# Designing an antibody Fv against Archease

The target is Archease from Elusimicrobiota bacterium.

Target sequence: MKRFEVVEHTADVGILVYGKNLPELFENAPFGMFSILVEDLLEKVKPLEKIEIQVDGVDFESLLVNFLNELVFLFSARKMLFVDFKVLSLEKYFVKAEVFGEKIDPTRHKLNFEIKSATYHNLKIEKVDDTWRCQIIFDV

Starting Fv, numbered sequentially along each chain: VH: QVQLVESGGGLIQPGGSLRLSCAASGFTINKFGISWVRQAPGKGLEWVSVITILSSIHYADSVKGRFTISRDNSKNTLYLQMNSLRAEDTAVYYCARGKFLQTGLAYWGQGTLVTVSS VL: QSALTQPPSASGSPGQSVTISCTGTSSNIGNYDYVSWYQQHPGKAPKLMIYEVSKRPSGVPDRFSGSKSGNTASLTVSGLQAEDEADYYCSSEIFGVGAYVFGGGTKLTVL

Structure prediction before any mutation:
């Protein structure tokens, strides 16, 4: 039912992400990432611009990290925030997605920190009781 | 080069207040969760409070409602405001921090003594 | 949240091995690898000796080792030396919160 949970550790921050299937897990992961980055993500970030994302990997874990870090690149280099994520196709090991957001506006958007990357630390995509999940730790 | 230096301890009567400081150097204070941990004389370690990277705050039940953790990022300093002090709050107070991608408290200050006595 | 239970004391002779136990629950030891061990000499701050059950920080000698089985973690100190005489605490980081719980401590005496 929930898309993600915030997981805090003494020296880092992360999320535990859920999905009914892998495409939903891949949609909920970036939603969780931006939700911890931006205060009140759903209220403050508008889905005004669409960007198409295509990435590959060597397994689903690397595919997810590559997908998230492409979004980190758009955040850091292109000054974009995203609020909605649609996986159009997900294969071994390729994802095509549409992401929706807007340019950062310092008068409306309050950032908790800067994300440098999503990490591989203890990353395992697993299915438990018909629910897909993984934990993602961020370098901030 | 990471350092944590506690200060503000002293002798206080029951019911009094003290503010402890933990000055950080070698890192930016809001990039880590930082805890207060105390140790009563001759006793074990007791976790007291944490402020996390996301500014979430948690307290041990023994201090909840009396102690307030905070930080001032411009001074790179963590605080513990202690109100309504009791004799059982007598302890050495440490601030402590973990290391990125590890559990456990890798860095400790030397502590500051708080004595609550009539 | 559950307490972590340690024996109040342990002892051994120089060159021997001593194991200190730390018993908790599935929620703090069994299901997670968040156990740490701290050494504390009198008048000093605690020093992290073991993190994540069995890992050593840089500078901690390999005669300190950690393990767990079920809900019990163990610290083993082999080749005991006089400087190993100290108090030892286990701890666990509380999942998802960044808070800690400590065991009651074990006084290790080198005979």
């Amino acid at each position: 039912m929930k898309r993600f949970e915030v997981v805090e550790h003494t020296a880092d921050v992360g999320i535990l992400v859920y999905g009914k299937n892998l495409p939903e897990l891949f949609e909920n992961a970036p939603f969780g990432m931006f939700s911890i980055l931006v205060e009140d993500l759903l209220e403050k970030v508008k889905p005004l611009e669409k960007i198409e994302i295509q990435v590959d990997g060597v397994d689903f874990e690397s595919l997810l990290v590559n997908f998230l870090n492409e979004l980190v690149f758009l955040f850091s280099a292109r000054k974009m925030l995203f609020v909605d994520f649609k996986v159009l196709s997900l294969e071994k090991y390729f994802v095509k997605a549409e992401v929706f957001g807007e340019k950062i506006d310092p008068t409306r958007h309050k950032l908790n920190f800067e994300i440098k990357s999503a990490t591989y630390h203890n990353l395992k995509i697993e299915k438990v009781d018909d629910t897909w999940r993984c934990q993602i730790i961020f370098d901030v | 080069q990471v350092q944590l230096v506690e200060s503000g301890g002293g002798l206080i009567q029951p019911g009094g207040s003290l503010r402890l400081s933990c000055a950080a150097s070698g890192f930016t204070i809001n990039k880590f969760g930082i805890s207060w941990v105390r140790q009563a004389p001759g006793k074990g370690l007791e976790w007291v409070s944490v402020i996390t990277i996301l500014s979430s705050i948690h307290y041990a039940d023994s201090v909840k409602g009396r102690f307030t953790i905070s930080r001032d990022n411009s001074k790179n300093t963590l605080y513990l405001q202690m109100n309504s002090l009791r004799a059982e709050d007598t302890a050495v107070y440490y601030c402590a921090r973990g290391k990125f991608l590890q559990t456990g408290l890798a860095y400790w200050g030397q502590g500051t003594l708080v004595t609550v006595s009539s | 949240q559950s307490a972590l239970t340690q024996p109040p004391s342990a002892s051994g002779s120089p060159g021997q091995s001593v194991t200190i136990s730390c018993t908790g629950t599935s929620s703090n030891i069994g299901n997670y690898d968040y156990v740490s061990w701290y050494q504390q000499h009198p008048g000093k701050a605690p020093k992290l000796m073991i993190y994540e059950v069995s890992k050593r920080p840089s500078g901690v000698p390999d005669r300190f080792s950690g393990s767990k089985s079920g809900n019990t973690a163990s610290l083993t100190v082999s080749g005991l030396q006089a400087e190993d005489e100290a108090d030892y605490y286990c701890s666990s980081e509380i999942f998802g919160v960044g808070a800690y719980v400590f065991g009651g401590g074990t006084k290790l005496t080198v005979l």

All structures and binding effects here are computer predictions, not measurements.

## Variant 1

Heavy Leu101→Pro / light Tyr34→His ranks far worse than the starting design. Heavy Leu101, in CDR-H3, makes a backbone hydrogen bond to target Asp12 and packs against His121 and Ile137, while light Tyr34 rests on target His9. Proline has no backbone NH to donate, which may matter, but the variant yields no reliable pose to examine.

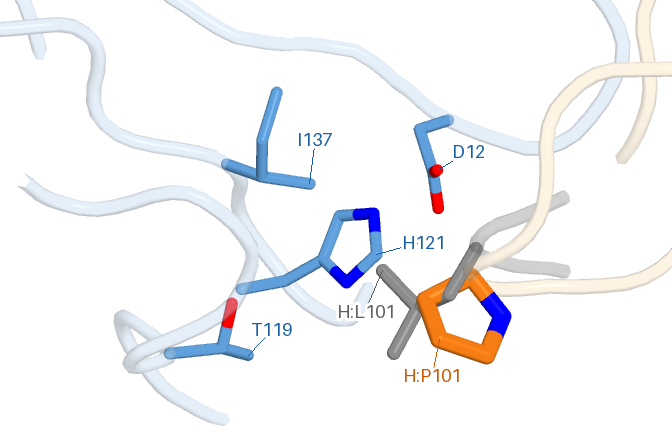
Heavy Leu101→Pro near target Asp12, His121 and Ile137, with the old side chain gray, the new one orange and the target blue. Here and below, any dashes link polar atoms that lie close in one sampled model; the text goes by what most predictions agree on, which may be fewer bonds.

## Variant 2

Heavy Gly33→Asp / light Phe95→Ser / light Val97→Ile also ranks far worse. Originally, heavy Gly33 and light Val97 pair backbone to backbone with target Thr10 and Glu8 respectively, and light Phe95 covers target Val7. Aspartate may crowd a close backbone approach, though the pose is too uncertain to tell.

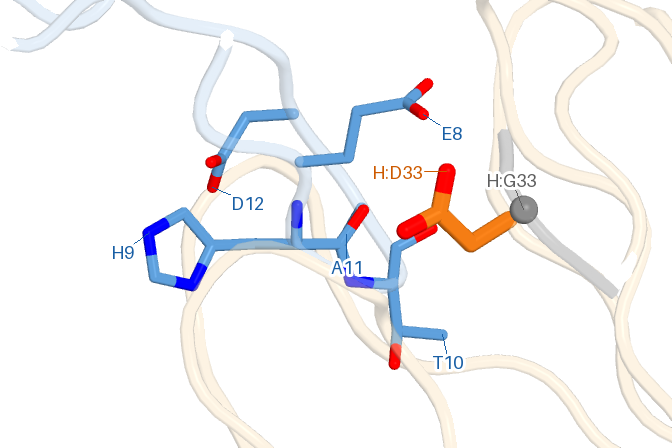
Heavy Gly33→Asp near target Thr10 and Ala11, with the variant superposed on the earlier pose.

## Variant 3

Heavy Phe100→Lys is predicted to boost binding and becomes the best design so far. The phenylalanine lay against target Asp12 and Asp139, whereas lysine packs on target Ala11 and hydrogen-bonds to its backbone. A flexible, positive side chain probably suits these acidic surroundings better than an aromatic ring.

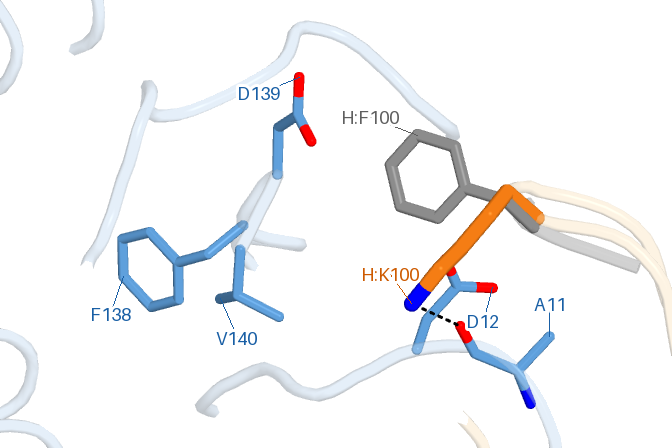
Heavy Phe100→Lys beside target Ala11, Asp12 and Asp139.

## Variant 4

Heavy Thr103→Pro / heavy Leu105→Trp ranks better and is carried forward. Neither original CDR-H3 residue touches the target consistently. Now the proline packs on target His9 and the tryptophan on Thr10, while heavy Gly104 between them gains a backbone hydrogen bond to Thr10. A stiffer loop and added packing surface could both contribute.

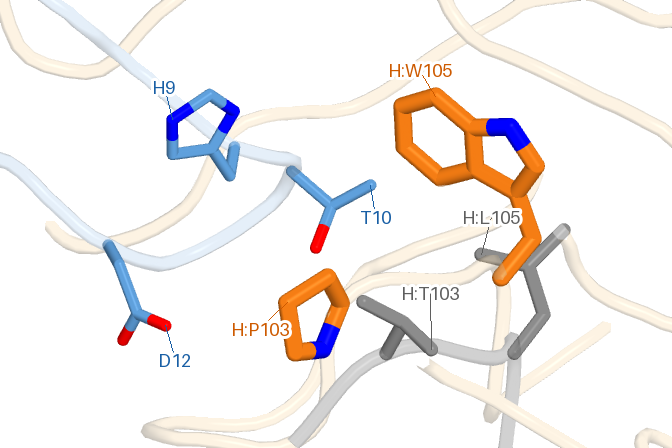
Heavy Thr103→Pro / heavy Leu105→Trp beside target His9 and Thr10.

## Variant 5

Heavy Leu101→Arg / light Glu93→Tyr / light Phe95→Leu is predicted to be helpful, and all three substitutions are kept. The arginine retains the backbone bond to target Asp12, adds a salt bridge to it, and packs on His121 and Ile137.

In CDR-L3, light Tyr93 trades glutamate's hydrogen bond to target His9 for one to the Glu8 backbone, and packs on both residues. Light Leu95 settles on target Glu5, Val7 and Leu16, where phenylalanine no longer held a steady contact. Charge pairing and nonpolar packing plausibly share the credit, although heavy Lys100 loses its hold on target Ala11.

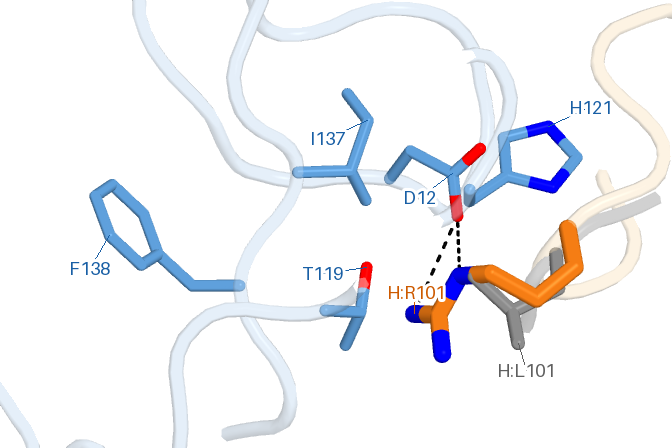
Heavy Leu101→Arg among target Asp12, His121 and Ile137.

## Variant 6

Heavy Thr52→Ser / heavy Lys100→Phe / light Leu95→Gly ranks far below the best design so far. Serine preserves threonine's contacts with target Glu8, and heavy position 100 remains peripheral but loses its charge. Glycine gives up the packing on target Val7 and Leu16, the most visible loss and a likely contributor.

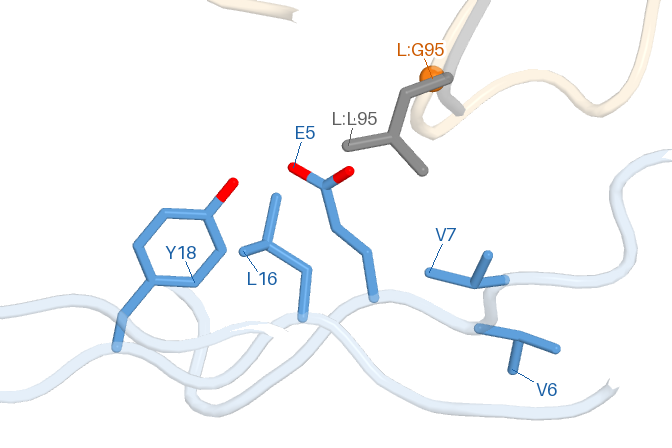
Light Leu95→Gly facing target Glu5, Val7 and Leu16.

## Variant 7

Light Tyr93→Thr / light Leu95→Arg / light Gly96→Lys is predicted to diminish binding. Threonine loses tyrosine's contacts with target Glu8 and His9, arginine only grazes Leu16, and lysine finds no steady partner. Positive charge near target Glu5 apparently fails to replace the lost packing.

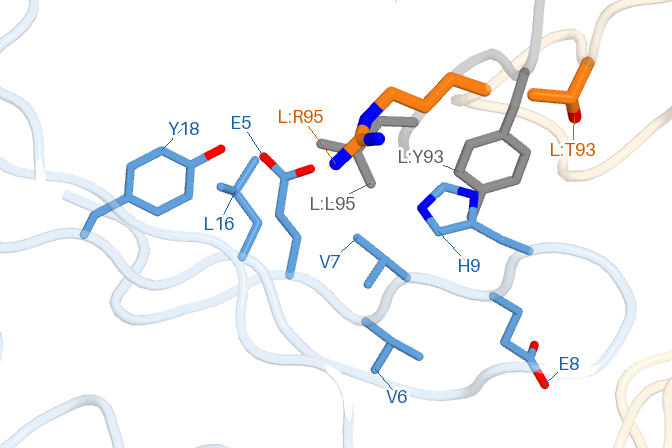
Light Tyr93→Thr / light Leu95→Arg near target Val7, Glu8, His9 and Leu16.

## Variant 8

Heavy Phe32→Asn / heavy Thr52→Ser / light Tyr93→Glu ranks far worse. Asparagine loses the ring's packing on target Ala11, and serine still hydrogen-bonds to Glu8 but no longer packs on it. Glutamate bonds to target His9 again and abandons Glu8. Thinner packing at all three sites may explain the drop.

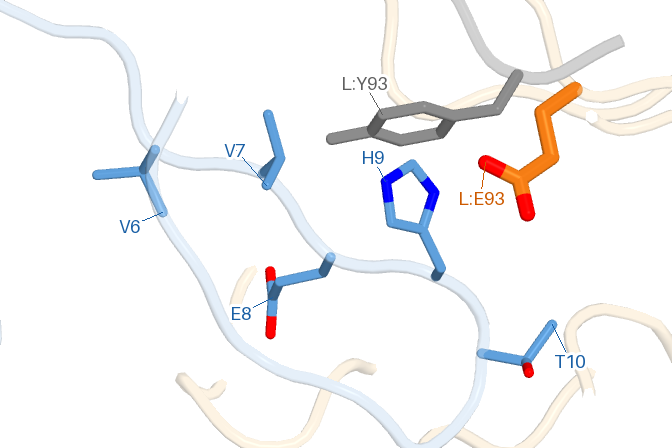
Light Tyr93→Glu beside target Glu8 and His9.

## Variant 9

Heavy Ile53→Val / heavy Lys99→Glu / heavy Lys100→Val is predicted to be harmful. Valine at 53, in CDR-H2, still packs on target Ala11 and Val13, and the other two positions remain marginal. The contacts explain little, but removing two positive charges and adding a negative one near target Asp12 could be costly.

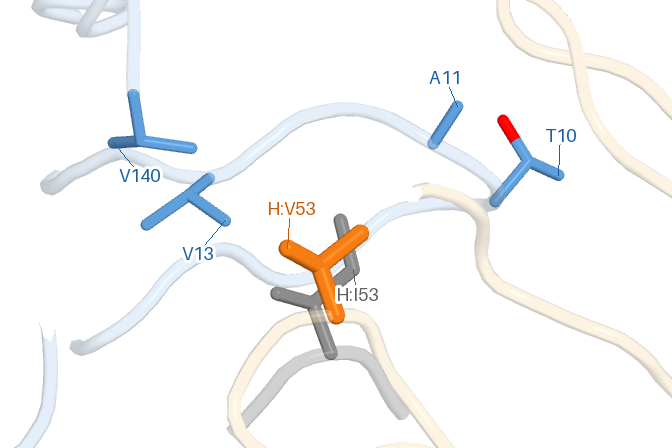
Heavy Ile53→Val against target Ala11 and Val13.

## Variant 10

Heavy Phe32→Arg / light Leu95→His ranks much worse. Arginine still packs on target Ala11. Histidine gains a hydrogen bond to target Glu5 and stays on Leu16, but leaves Val7. Even with a new salt bridge from heavy Lys100 to target Asp139, polar side chains seem poor replacements at these largely nonpolar contacts.

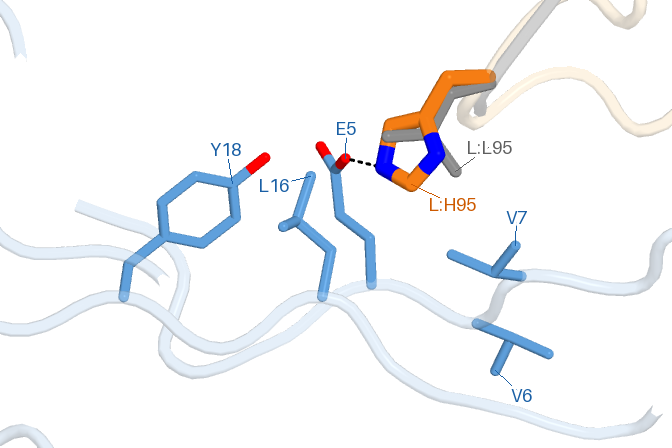
Light Leu95→His near target Glu5, Val7 and Leu16.

## Variant 11

Heavy Lys99→Arg / light Asn31→Arg ranks worse. Heavy position 99 only brushes target Ala11 either way. Light Arg31, in CDR-L1, keeps the backbone bond to target Arg133 and adds a salt bridge to Asp129. These contacts do not explain the decline.

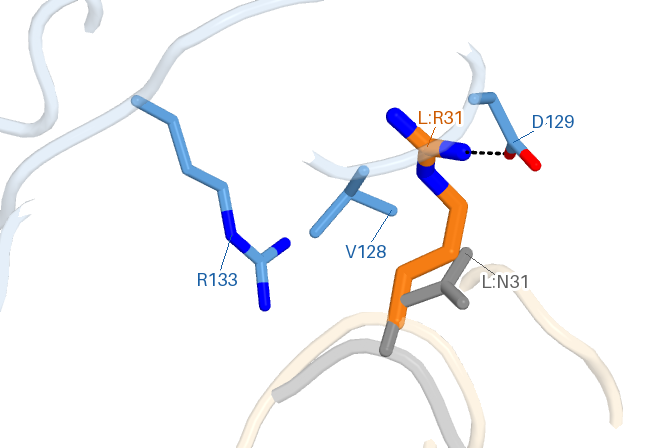
Light Asn31→Arg near target Asp129 and Arg133.

## Variant 12

Heavy Gly104→His is predicted to weaken binding. The backbone bond at this position moves from target Thr10 to His9. Heavy Gly33 also loses its bond to Thr10, and heavy Leu54 lets go of target Glu8. The added side chain probably disturbs the fit of neighboring loops.

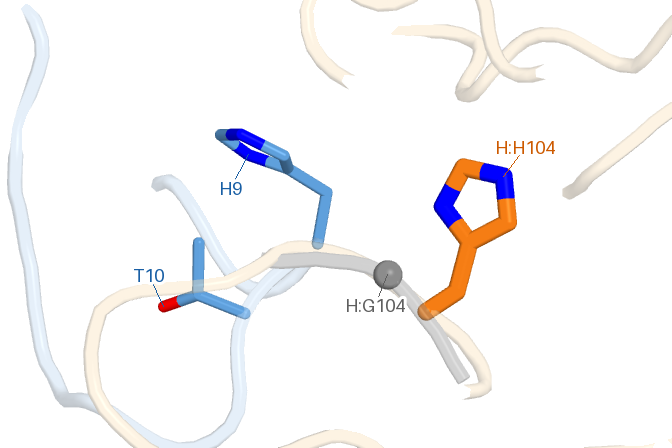
Heavy Gly104→His beside target His9 and Thr10.

## Variant 13

Heavy Leu54→Tyr / heavy Pro103→Lys ranks far worse. Tyrosine keeps leucine's packing on target Glu8, Val13 and Phe113, reaches Val6 and Ile36, and bonds to the Val7 and Gly14 backbones. Lysine stays on target His9 and bonds to the Glu8 backbone. However, heavy position 54 loses its own backbone bond to Glu8, and heavy Arg101 leaves target Ile137. The new contacts may come at the expense of the overall fit.

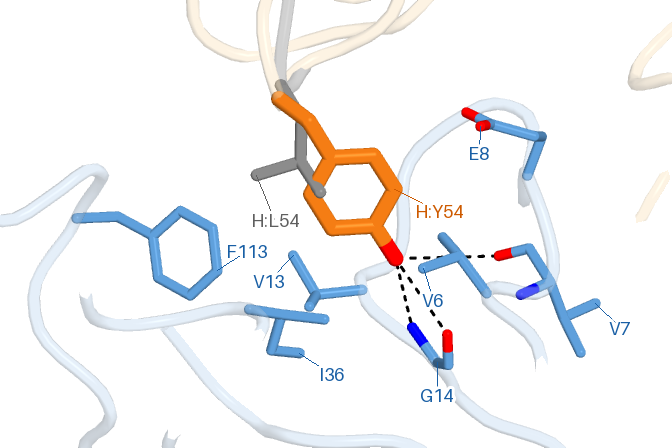
Heavy Leu54→Tyr among target Val6, Glu8, Val13, Ile36 and Phe113.

## Variant 14

Heavy Leu54→Tyr / light Tyr93→Ile is predicted to diminish binding. Heavy Tyr54 again reaches further while losing the backbone bond to target Glu8. Light Ile93 only skims Glu8, and heavy Thr52 and Ser56 lose their hydrogen bonds to it. A looser grip on this glutamate is a plausible cause, though neither substitution is tested alone.

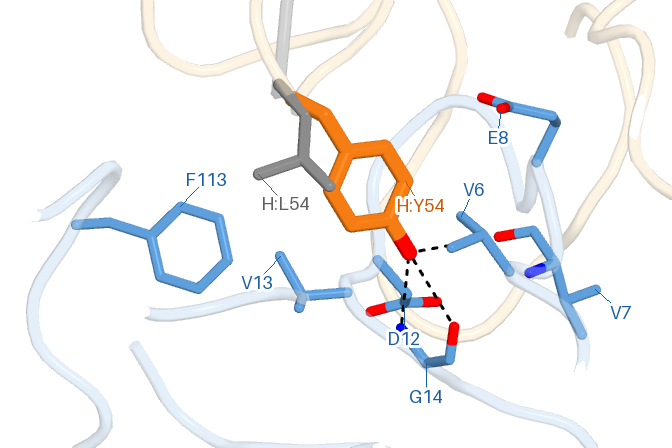
Heavy Leu54→Tyr near target Val6, Glu8, Val13 and Phe113.

## Variant 15

Heavy Lys100→Ile ranks worse. Both side chains make only glancing contact with target Ala11 and Asp12, so packing offers little explanation. Together with variant 3, this suggests that lysine's value lies in its charge near the target's aspartates.

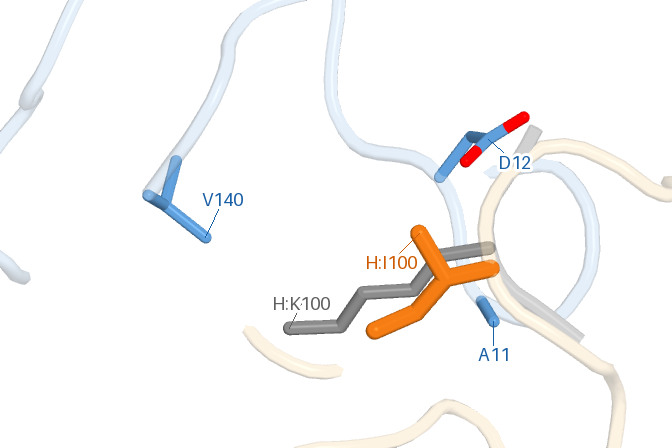
Heavy Lys100→Ile near target Ala11, Asp12 and Val140.

## Variant 16

Heavy Lys99→Ser / light Tyr32→Lys / light Lys55→Arg is predicted to be harmful. Heavy position 99 stays marginal, and light Arg55 preserves the hydrogen bond to target Asn122. Light Lys32 still packs on target Leu16 but brings a positive charge close to Arg133, so repulsion may contribute.

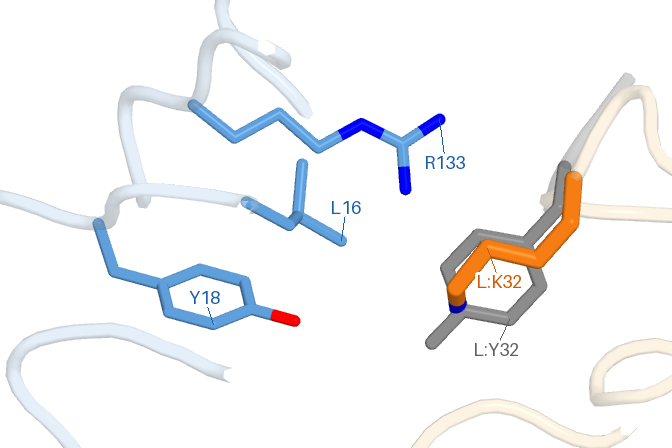
Light Tyr32→Lys near target Leu16 and Arg133.

## Variant 17

Heavy Arg101→Ile ranks worse. Isoleucine keeps the backbone bond to target Asp12 and the packing on His121, but loses the salt bridge and the reach to Ile137. This lone substitution isolates arginine's contribution, which likely comes from both charge and length.

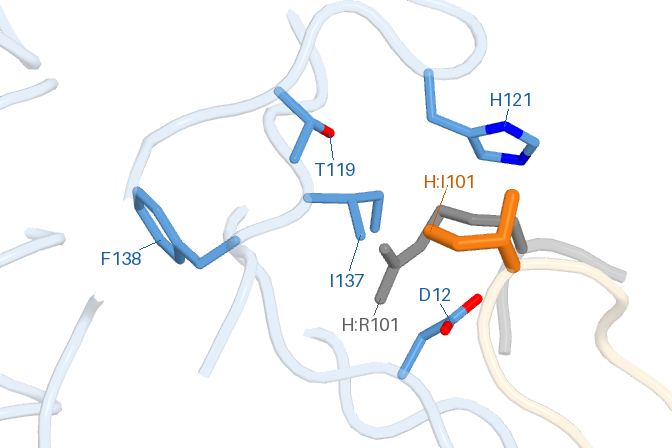
Heavy Arg101→Ile among target Asp12, His121 and Ile137.

## What the target wants from a binder

The best design overall is variant 5, which ranks far better than the start and has a confidently predicted interface. It carries heavy Phe100→Lys / Leu101→Arg / Thr103→Pro / Leu105→Trp and light Glu93→Tyr / Phe95→Leu.

Final sequence: VH: QVQLVESGGGLIQPGGSLRLSCAASGFTINKFGISWVRQAPGKGLEWVSVITILSSIHYADSVKGRFTISRDNSKNTLYLQMNSLRAEDTAVYYCARGKKRQPGWAYWGQGTLVTVSS VL: QSALTQPPSASGSPGQSVTISCTGTSSNIGNYDYVSWYQQHPGKAPKLMIYEVSKRPSGVPDRFSGSKSGNTASLTVSGLQAEDEADYYCSSYILGVGAYVFGGGTKLTVL

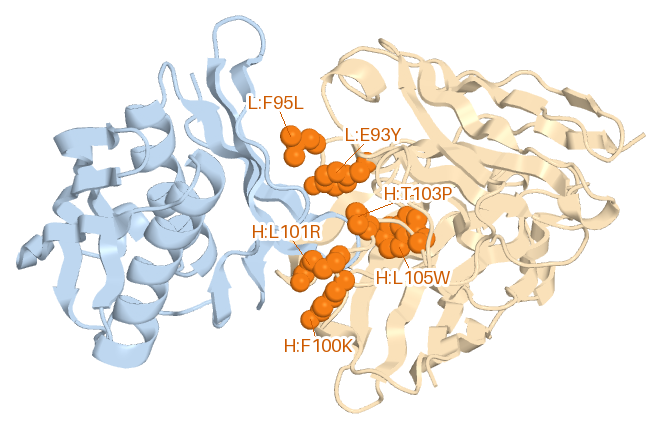
The whole final complex, with the target pale blue, the binder pale orange and side chains that differ from the start as orange spheres.

The predictions favor a close fit along target Glu8 to Asp12. Heavy Thr52, Leu54 and Ser56 and light Tyr93 hydrogen-bond to Glu8. Heavy Pro103 and Trp105 pack on His9 and Thr10, as does light Tyr100, while heavy Gly33 and Gly104 bond to Thr10 through their backbones.

Near target Asp12, they favor long, positive side chains, with lysine at heavy 100 and arginine at heavy 101 each supported by single substitutions. They also lean toward nonpolar cover from light Leu95 on target Val7 and Leu16, heavy Phe32 on Ala11, and heavy Leu54 on Val13 and Phe113, although that evidence comes from combined changes.

The predictions disfavor bulk at heavy 104 and nonpolar replacements at heavy 100 and 101. Less certainly, they disfavor enlarging heavy 33 or 54, shrinking light 93, making light 95 polar, and placing positive charge beside target Arg133. Extra hydrogen bonds or salt bridges alone do not ensure a better rank, so a new contact should preserve the fit around target Glu8 and Thr10.